# Designing a nanobody against a PemK/MazF family toxin

The target is a type II toxin-antitoxin system PemK/MazF family toxin from Enterococcaceae.

Target sequence: MSNRDLIGQIKTSRFPYYNSKKGKMDFKSRPILIIGVEKEVGPCDLTILPVSSITNQKNIIFDYDIKLDINKYPLLSLKNTSYCRTSKVSTVSSHEVGVRTICNLKNTYPDIYKAINDAYEMYQNTLF

Starting nanobody, numbered sequentially along the chain: EVQLVESGGGLVQAGGSLRLSCVASGITIDKNRMAWYRQPPGNERDWVATILKDNTKYADSVKGRFTVSRDNAKNTLYLQMNSLEPEDTATYYCWDIQQDIWGQGTLVTVSS

The two are predicted to dock like this:
Amino acid sequence: MSNRDLIGQIKTSRFPYYNSKKGKMDFKSRPILIIGVEKEVGPCDLTILPVSSITNQKNIIFDYDIKLDINKYPLLSLKNTSYCRTSKVSTVSSHEVGVRTICNLKNTYPDIYKAINDAYEMYQNTLF
Amino acid sequence: EVQLVESGGGLVQAGGSLRLSCVASGITIDKNRMAWYRQPPGNERDWVATILKDNTKYADSVKGRFTVSRDNAKNTLYLQMNSLEPEDTATYYCWDIQQDIWGQGTLVTVSS
């Protein structure tokens, strides 16, 4: 199975954080959209965009956050209406990514996937 | 009450031009990410162009022939289509991506 098959999928990823109440490192799981893979087979780094339920509307980045409305898109298996944050690209190890696919967004909702791709490209054009 | 209405479609000969309009009512589209899509008869919907503010993108099949623009005073999105080909035959839709609202479509038929 090629790592390229991951591109366009929404999955969960573990993220380390410092838990100040416990005084040690801990983990939390967050949805992510995979947009790139380091290599075709085997464990690798993945390029991802965060998928976040943004409860405070002032935190939405109008130009680059693309809404994923669970009421309009029933095959999005997200708990809450969320935003794909195209200006917040990062890298995660494939070891931190869960097996279950929340949604193959590229195949199931190609219009929304294209909108995300375009927003990311427009964001990239503002860098450098 | 909130709607997008496309117009300007029709029958045109290959090599001709058409200008499509998408008029918004009940919402203001001037800052919104907007797109044109088309659905050829019997086929899936294809992306044509996207505009956000001054930034535009086009599908490879229409680059150099189609131009998306908007008139904020008229709350209207345009698609100028030049050098039309029979393969451009489709129903054309505008989509306000920010509000997630689609228009009803306007049919463009390009004869050889």

All structures and binding outcomes here come from computational predictions, not measurements.

## 1. Trp95Lys

How does the starting nanobody respond to Trp95Lys in CDR3?

Result: It is predicted to bind much worse. Trp95 rests against the target's Asp111 and Ile112, whereas the lysine variant has no reliable modelled placement. Lysine could in principle pair with Asp111, but its thin chain probably cannot replace the broad indole ring. The starting design remains the current lead.

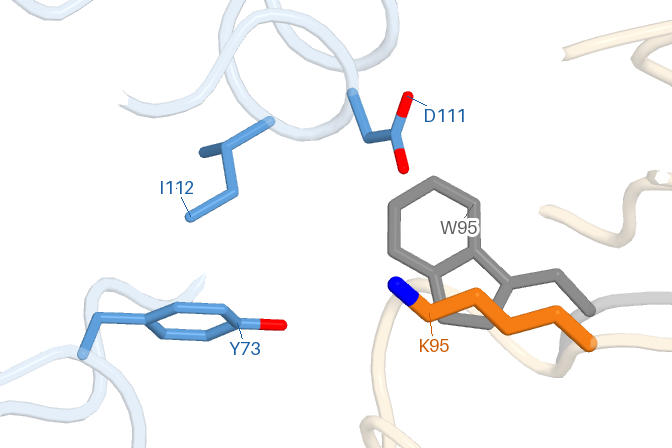
Trp95Lys, with the old side chain in gray, the new one in orange, and target residues Tyr73, Asp111 and Ile112 in blue. Dashes in these pictures mark polar contacts in a single prediction; the text follows the consensus of the predictions, so the two can differ.

## 2. Leu52Gly

What happens when Leu52Gly is made in CDR2?

Result: The modelled interaction gets far weaker, and leucine stays. Leu52 lies against Asp63 in a target loop and Met122 in a target helix. With glycine, no convincing complex emerges, perhaps because that packing is gone or CDR2 becomes too flexible.

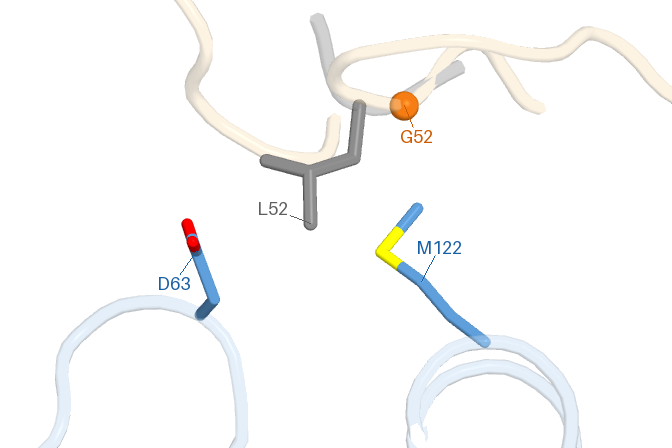
Leu52Gly beside target residues Asp63 and Met122.

## 3. Asn55Gln

Asn55Gln lengthens a CDR2 side chain by one carbon. What is the effect?

Result: Predicted affinity increases sharply, making this variant the current lead. Both residues touch the target's Met122, but glutamine also hydrogen-bonds to Asn125, a turn further along the helix. The extra reach probably explains the gain, which comes even though the binder's Trp95 loses contact with target Ile112.

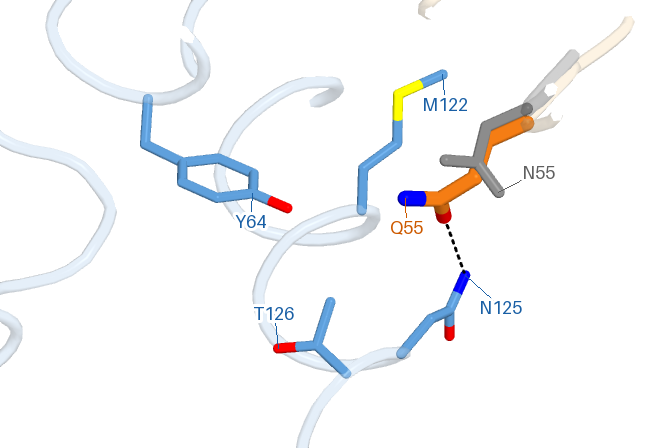
Asn55Gln with target residues Tyr64, Met122, Asn125 and Thr126.

## 4. Gln98Lys

How does a positive charge in CDR3, introduced by Gln98Lys, affect the current lead?

Result: The variant is predicted to bind far worse and is dropped. In the current lead, Gln98 leans on the target's Phe62 and hydrogen-bonds to its backbone. Lysine keeps only the packing, which suggests that the amide suits this loop better. A new contact between binder Thr50 and target Asp118 does not compensate.

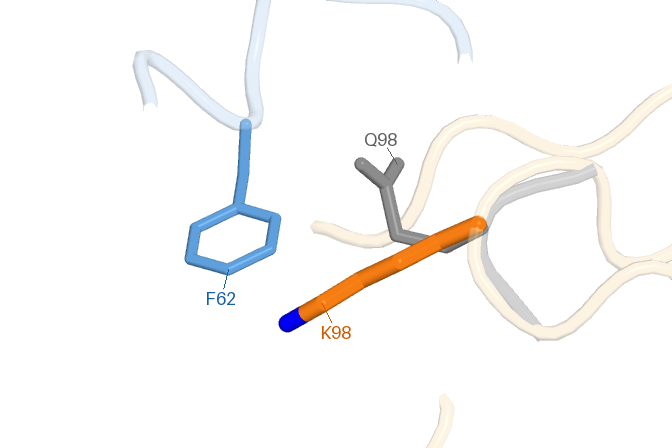
Gln98Lys next to the target's Phe62.

## 5. Gln55Ala

What follows from Gln55Ala, which puts a methyl side chain in CDR2?

Result: Predicted affinity decreases steeply, so Gln55 is kept. Alanine only grazes the target's Met122 and cannot make glutamine's hydrogen bond to Asn125. The binder's Lys57 also stops packing against target Asp118 and Met122. Taken with the asparagine result, this suggests that both length and a polar tip matter here.

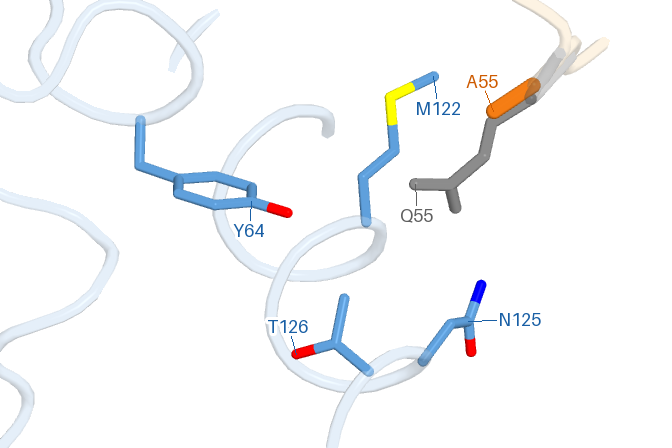
Gln55Ala with target residues Tyr64, Met122, Asn125 and Thr126.

## 6. Thr56Pro

Thr56Pro stiffens the CDR2 backbone. Which way does the prediction move?

Result: The modelled interaction gets weaker, and the current lead stands. Thr56 only brushes the target's Met122, and proline makes no lasting contact, so the effect is probably indirect. Several contacts shift, and the binder's Thr50 loses both its hydrogen bond to target Asp118 and its packing against Met122.

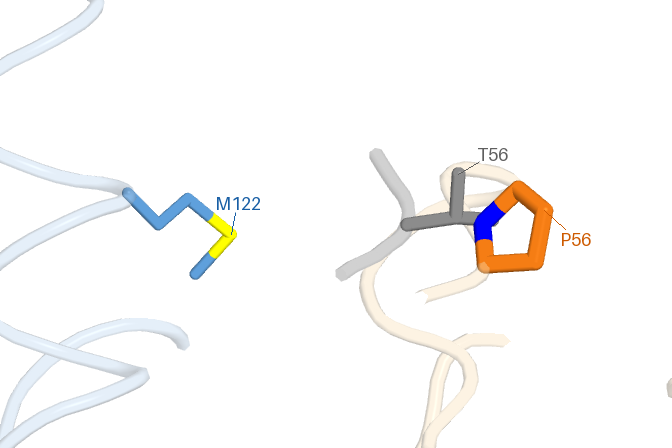
Thr56Pro near the target's Met122.

## 7. Leu52Tyr

How does an aromatic ring fare in CDR2, with Leu52Tyr?

Result: This variant is predicted to bind much worse and is set aside. Tyrosine keeps leucine's contacts with target Asp63 and Met122 and even adds a hydrogen bond to Asp63. However, the binder's Thr50 and Lys57 both lose their packing against Met122, so the larger ring may disturb its neighbours' fit.

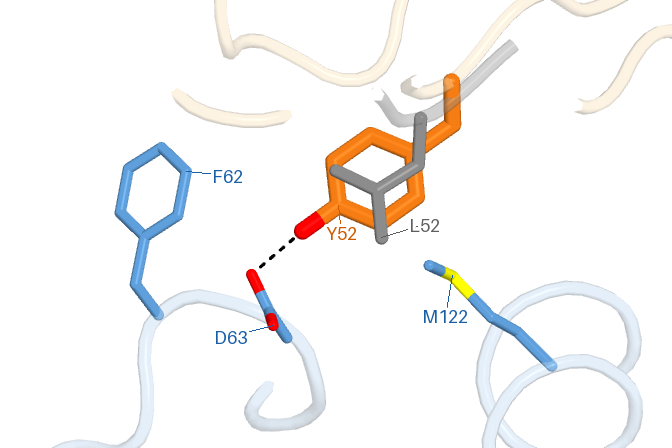
Leu52Tyr among target residues Phe62, Asp63 and Met122.

## 8. Trp95Tyr

Trp95Tyr exchanges one aromatic residue for another in CDR3. What does it do?

Result: A large decrease in predicted affinity rules it out. In the current lead, Trp95 sits against target Asp111 and Ala115, while the tyrosine variant cannot be placed with confidence. Since lysine also failed, the size and shape of the indole seem to matter, beyond aromatic character alone.

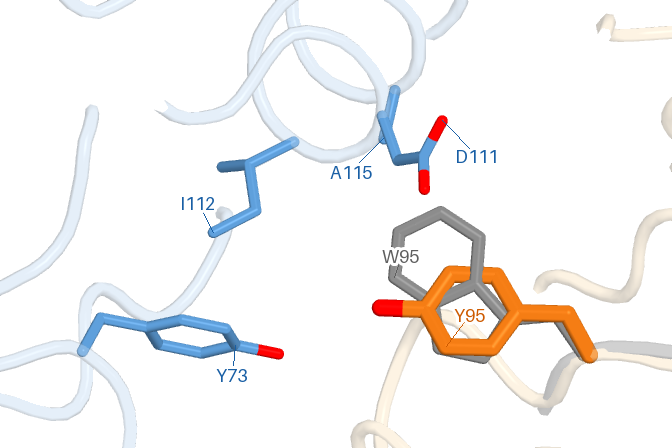
Trp95Tyr laid onto the earlier design's pose, with target residues Tyr73, Asp111, Ile112 and Ala115.

## 9. Ile97Met

What comes of Ile97Met, which replaces a branched CDR3 side chain with an unbranched one?

Result: Predicted affinity decreases, so isoleucine remains. Either residue packs against target Ala115. Elsewhere, binder Thr50 gains packing against target Asp118, while binder Asp100 loses its packing against target Lys72. These small shifts do not clearly explain the outcome.

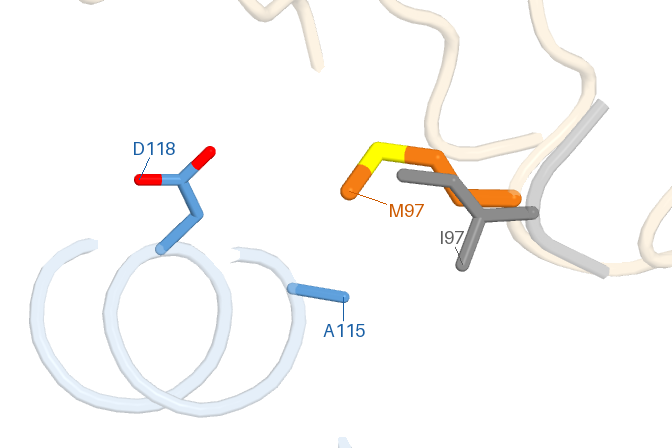
Ile97Met beside target residues Ala115 and Asp118.

## 10. Asp100Ala

How does neutralizing a CDR3 charge with Asp100Ala change the prediction?

Result: The modelled interaction weakens, and the mutation is discarded. Alanine retains the backbone hydrogen bond to target Lys72 and the packing against Tyr73. It loses aspartate's salt bridge and packing with Lys72 and its hydrogen bond to Tyr73, which points to a useful carboxylate. The bond from binder Gln55 to target Asn125 also disappears.

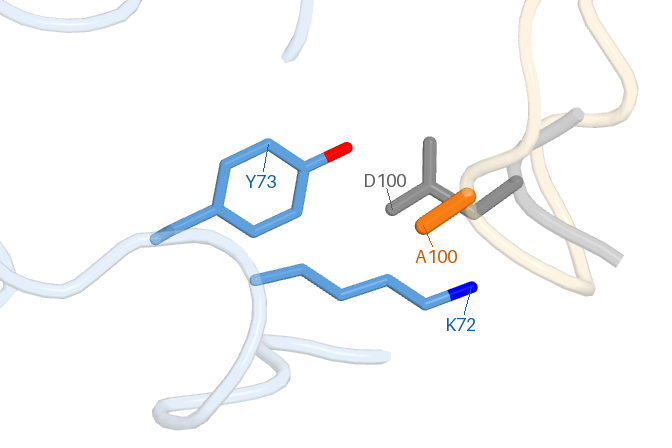
Asp100Ala with target residues Lys72 and Tyr73.

## 11. Leu52Ile

Leu52Ile moves the branch point of a CDR2 side chain. What is the outcome?

Result: The variant is predicted to bind worse than the current lead, which is retained. On the target, isoleucine still touches Met122 but trades Asp63 for Ala119. The binder's Arg33 gains contacts with target Phe62, Asp65 and Ile66, while binder Lys57 loses packing against the helix. Shape apparently counts even at equal size.

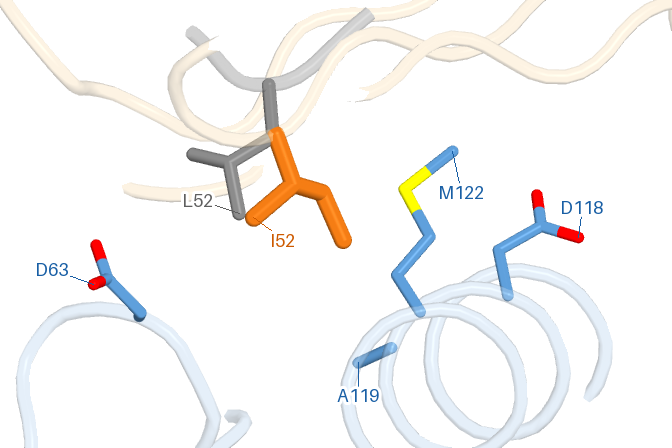
Leu52Ile among target residues Asp63, Asp118, Ala119 and Met122.

## 12. Leu52Val

What about Leu52Val, a smaller hydrophobic residue at the same position?

Result: Predicted affinity falls, and Leu52 is kept. Valine reaches target Met122 but not Asp63, and the binder's Thr50 and Gln55 lose their hydrogen bonds to the helix. Compared with glycine, tyrosine, isoleucine and valine, leucine seems best able to span loop and helix without unsettling its neighbours.

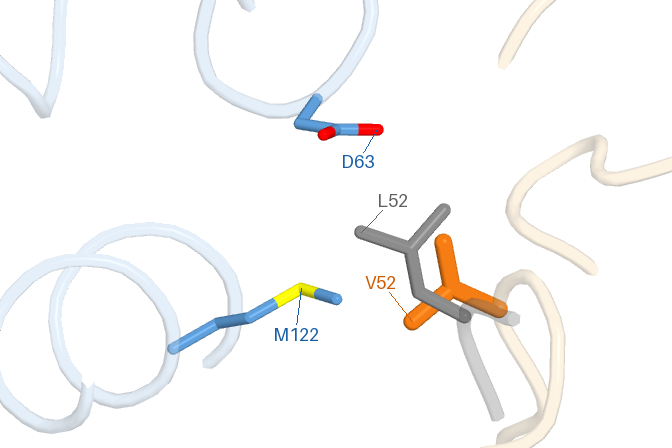
Leu52Val beside target residues Asp63 and Met122.

## 13. Lys57Gln

What does Lys57Gln do by putting a neutral amide in place of a CDR2 charge?

Result: Predicted affinity is essentially unchanged, so the current lead keeps lysine. Lys57 forms salt bridges with target Asp118 and Glu121 but sits near the target's positive Lys114. Glutamine preserves the packing against Asp118 and Met122 and hydrogen-bonds to Glu121. Relief from repulsion may offset the loss of the salt bridges and of binder Gln55's bond to target Asn125.

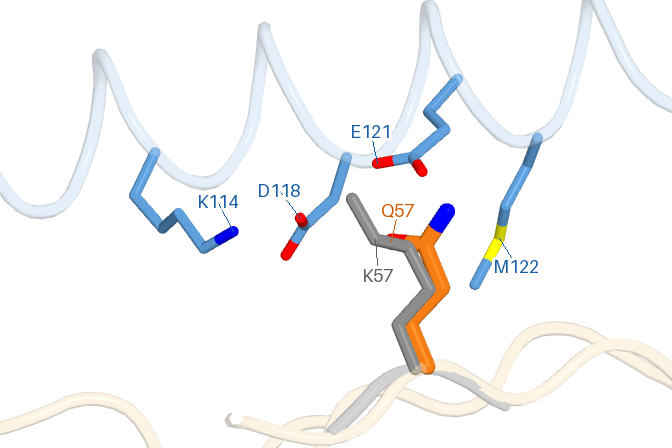
Lys57Gln with target residues Lys114, Asp118, Glu121 and Met122.

## 14. Asn32Val

How does the nanobody respond when Asn32Val makes a CDR1 position hydrophobic?

Result: The modelled interaction gets much weaker, and asparagine stays. Asn32 has only a glancing contact with target Phe62, yet the valine variant yields no dependable complex. Direct contacts do not explain this; asparagine may help shape CDR1.

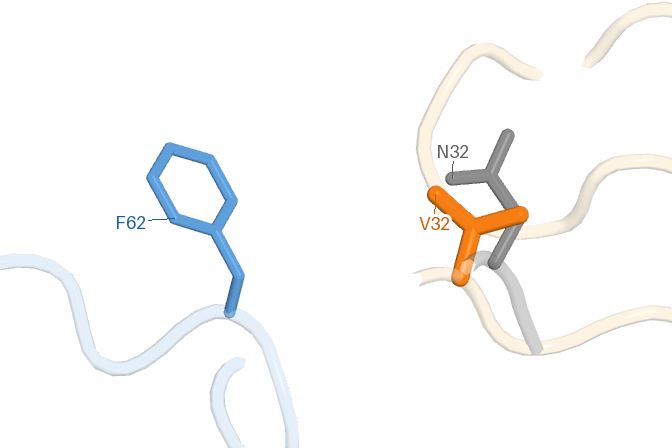
Asn32Val near the target's Phe62.

## 15. Lys31Tyr

What is the effect of Lys31Tyr, one position earlier in CDR1?

Result: It is predicted to bind worse and is not carried forward. Lysine just skims target Phe62, and tyrosine finds no stable partner. The binder's Lys57 loses packing against target Asp118, but the link to this mutation is unclear.

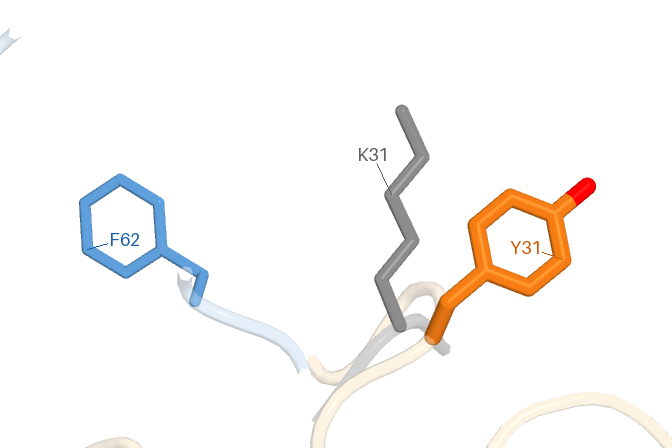
Lys31Tyr with the target's Phe62.

## 16. Arg33Leu

Arg33Leu swaps a long, charged CDR1 side chain for a shorter, hydrophobic one. How does it compare with the current lead?

Result: The modelled interaction gets much stronger, and this variant becomes the current lead. Arginine hydrogen-bonds to the backbone of target Asp63 and packs against Ala119. Leucine makes only light contact with the target's Ile66, Ala115, Ala119 and Met122. All four are nonpolar, so removing a charge from this patch may be what helps.

The neighbours also resettle, which may contribute. Binder Thr50 and Lys53 gain packing against target Asp118 and Asp63, respectively. Binder Leu52 shifts from target Asp63 to Tyr64, and binder Gln98 stops packing against target Phe62.

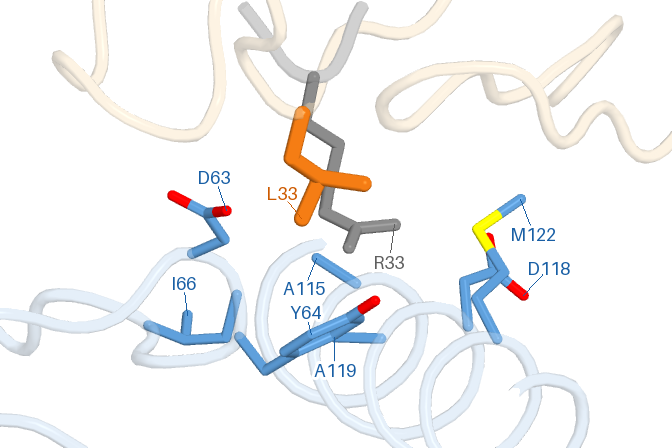
Arg33Leu among target residues Asp63, Tyr64, Ile66, Ala115, Asp118, Ala119 and Met122.

## 17. Thr50Pro

What happens when Thr50Pro places a proline at the start of CDR2?

Result: Predicted affinity decreases, so threonine is retained. Both residues pack against target Asp118 and Met122, but proline cannot supply threonine's hydrogen bond to Asp118. That loss, or backbone strain, probably outweighs a new bond from binder Gln98 to the backbone of target Asp65.

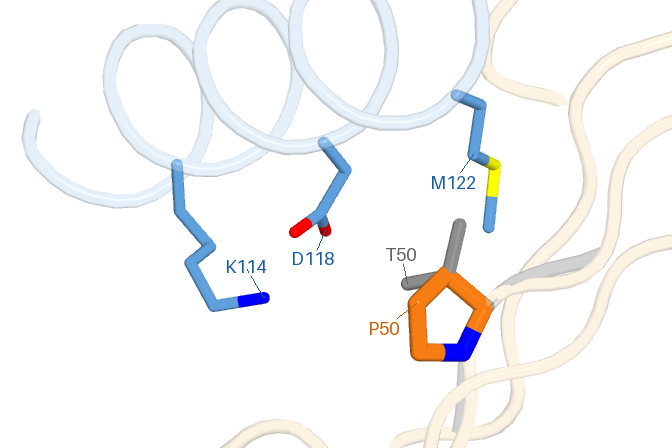
Thr50Pro beside target residues Lys114, Asp118 and Met122.

## The resulting design

The best design overall is Asn55Gln + Arg33Leu. It is predicted to bind far better than the starting nanobody, with a confidently modelled interface.

Final sequence: EVQLVESGGGLVQAGGSLRLSCVASGITIDKNLMAWYRQPPGNERDWVATILKDQTKYADSVKGRFTVSRDNAKNTLYLQMNSLEPEDTATYYCWDIQQDIWGQGTLVTVSS

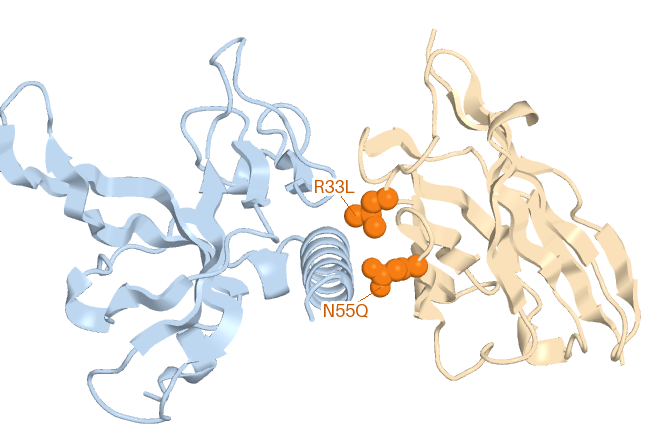
The whole final complex, with the target in pale blue, the binder in pale orange, and the side chains changed by Asn55Gln + Arg33Leu as orange spheres.

## What this target wants from a binder

The predictions favor a binder that covers the target's helical face from Asp111 to Asn125 and holds the adjacent loops. In CDR3, they favor a broad Trp95 against target Asp111, Ile112 and Ala115, a branched Ile97 against Ala115, and an acidic Asp100 for target Lys72 and Tyr73. In CDR1, they prefer leucine to arginine at position 33, facing the nonpolar patch.

In CDR2, the favored residues gather around target Met122: Thr50 with a hydrogen bond to target Asp118, Leu52 for its shape, and Gln55 with the reach to meet target Asn125. Position 57 accepts lysine or glutamine opposite the helix's acidic residues. The binder's Tyr37, Trp47 and Lys53 contact target Asp111, Lys114 and Asp63, respectively, though no variant tests them.

The predictions argue against proline at binder positions 50 and 56, smaller, bulkier or differently branched residues at 52, and shorter side chains at 55, 95 and 100. They also disfavor Lys31Tyr, Asn32Val and Gln98Lys, so even residues with little direct contact in the final model deserve caution.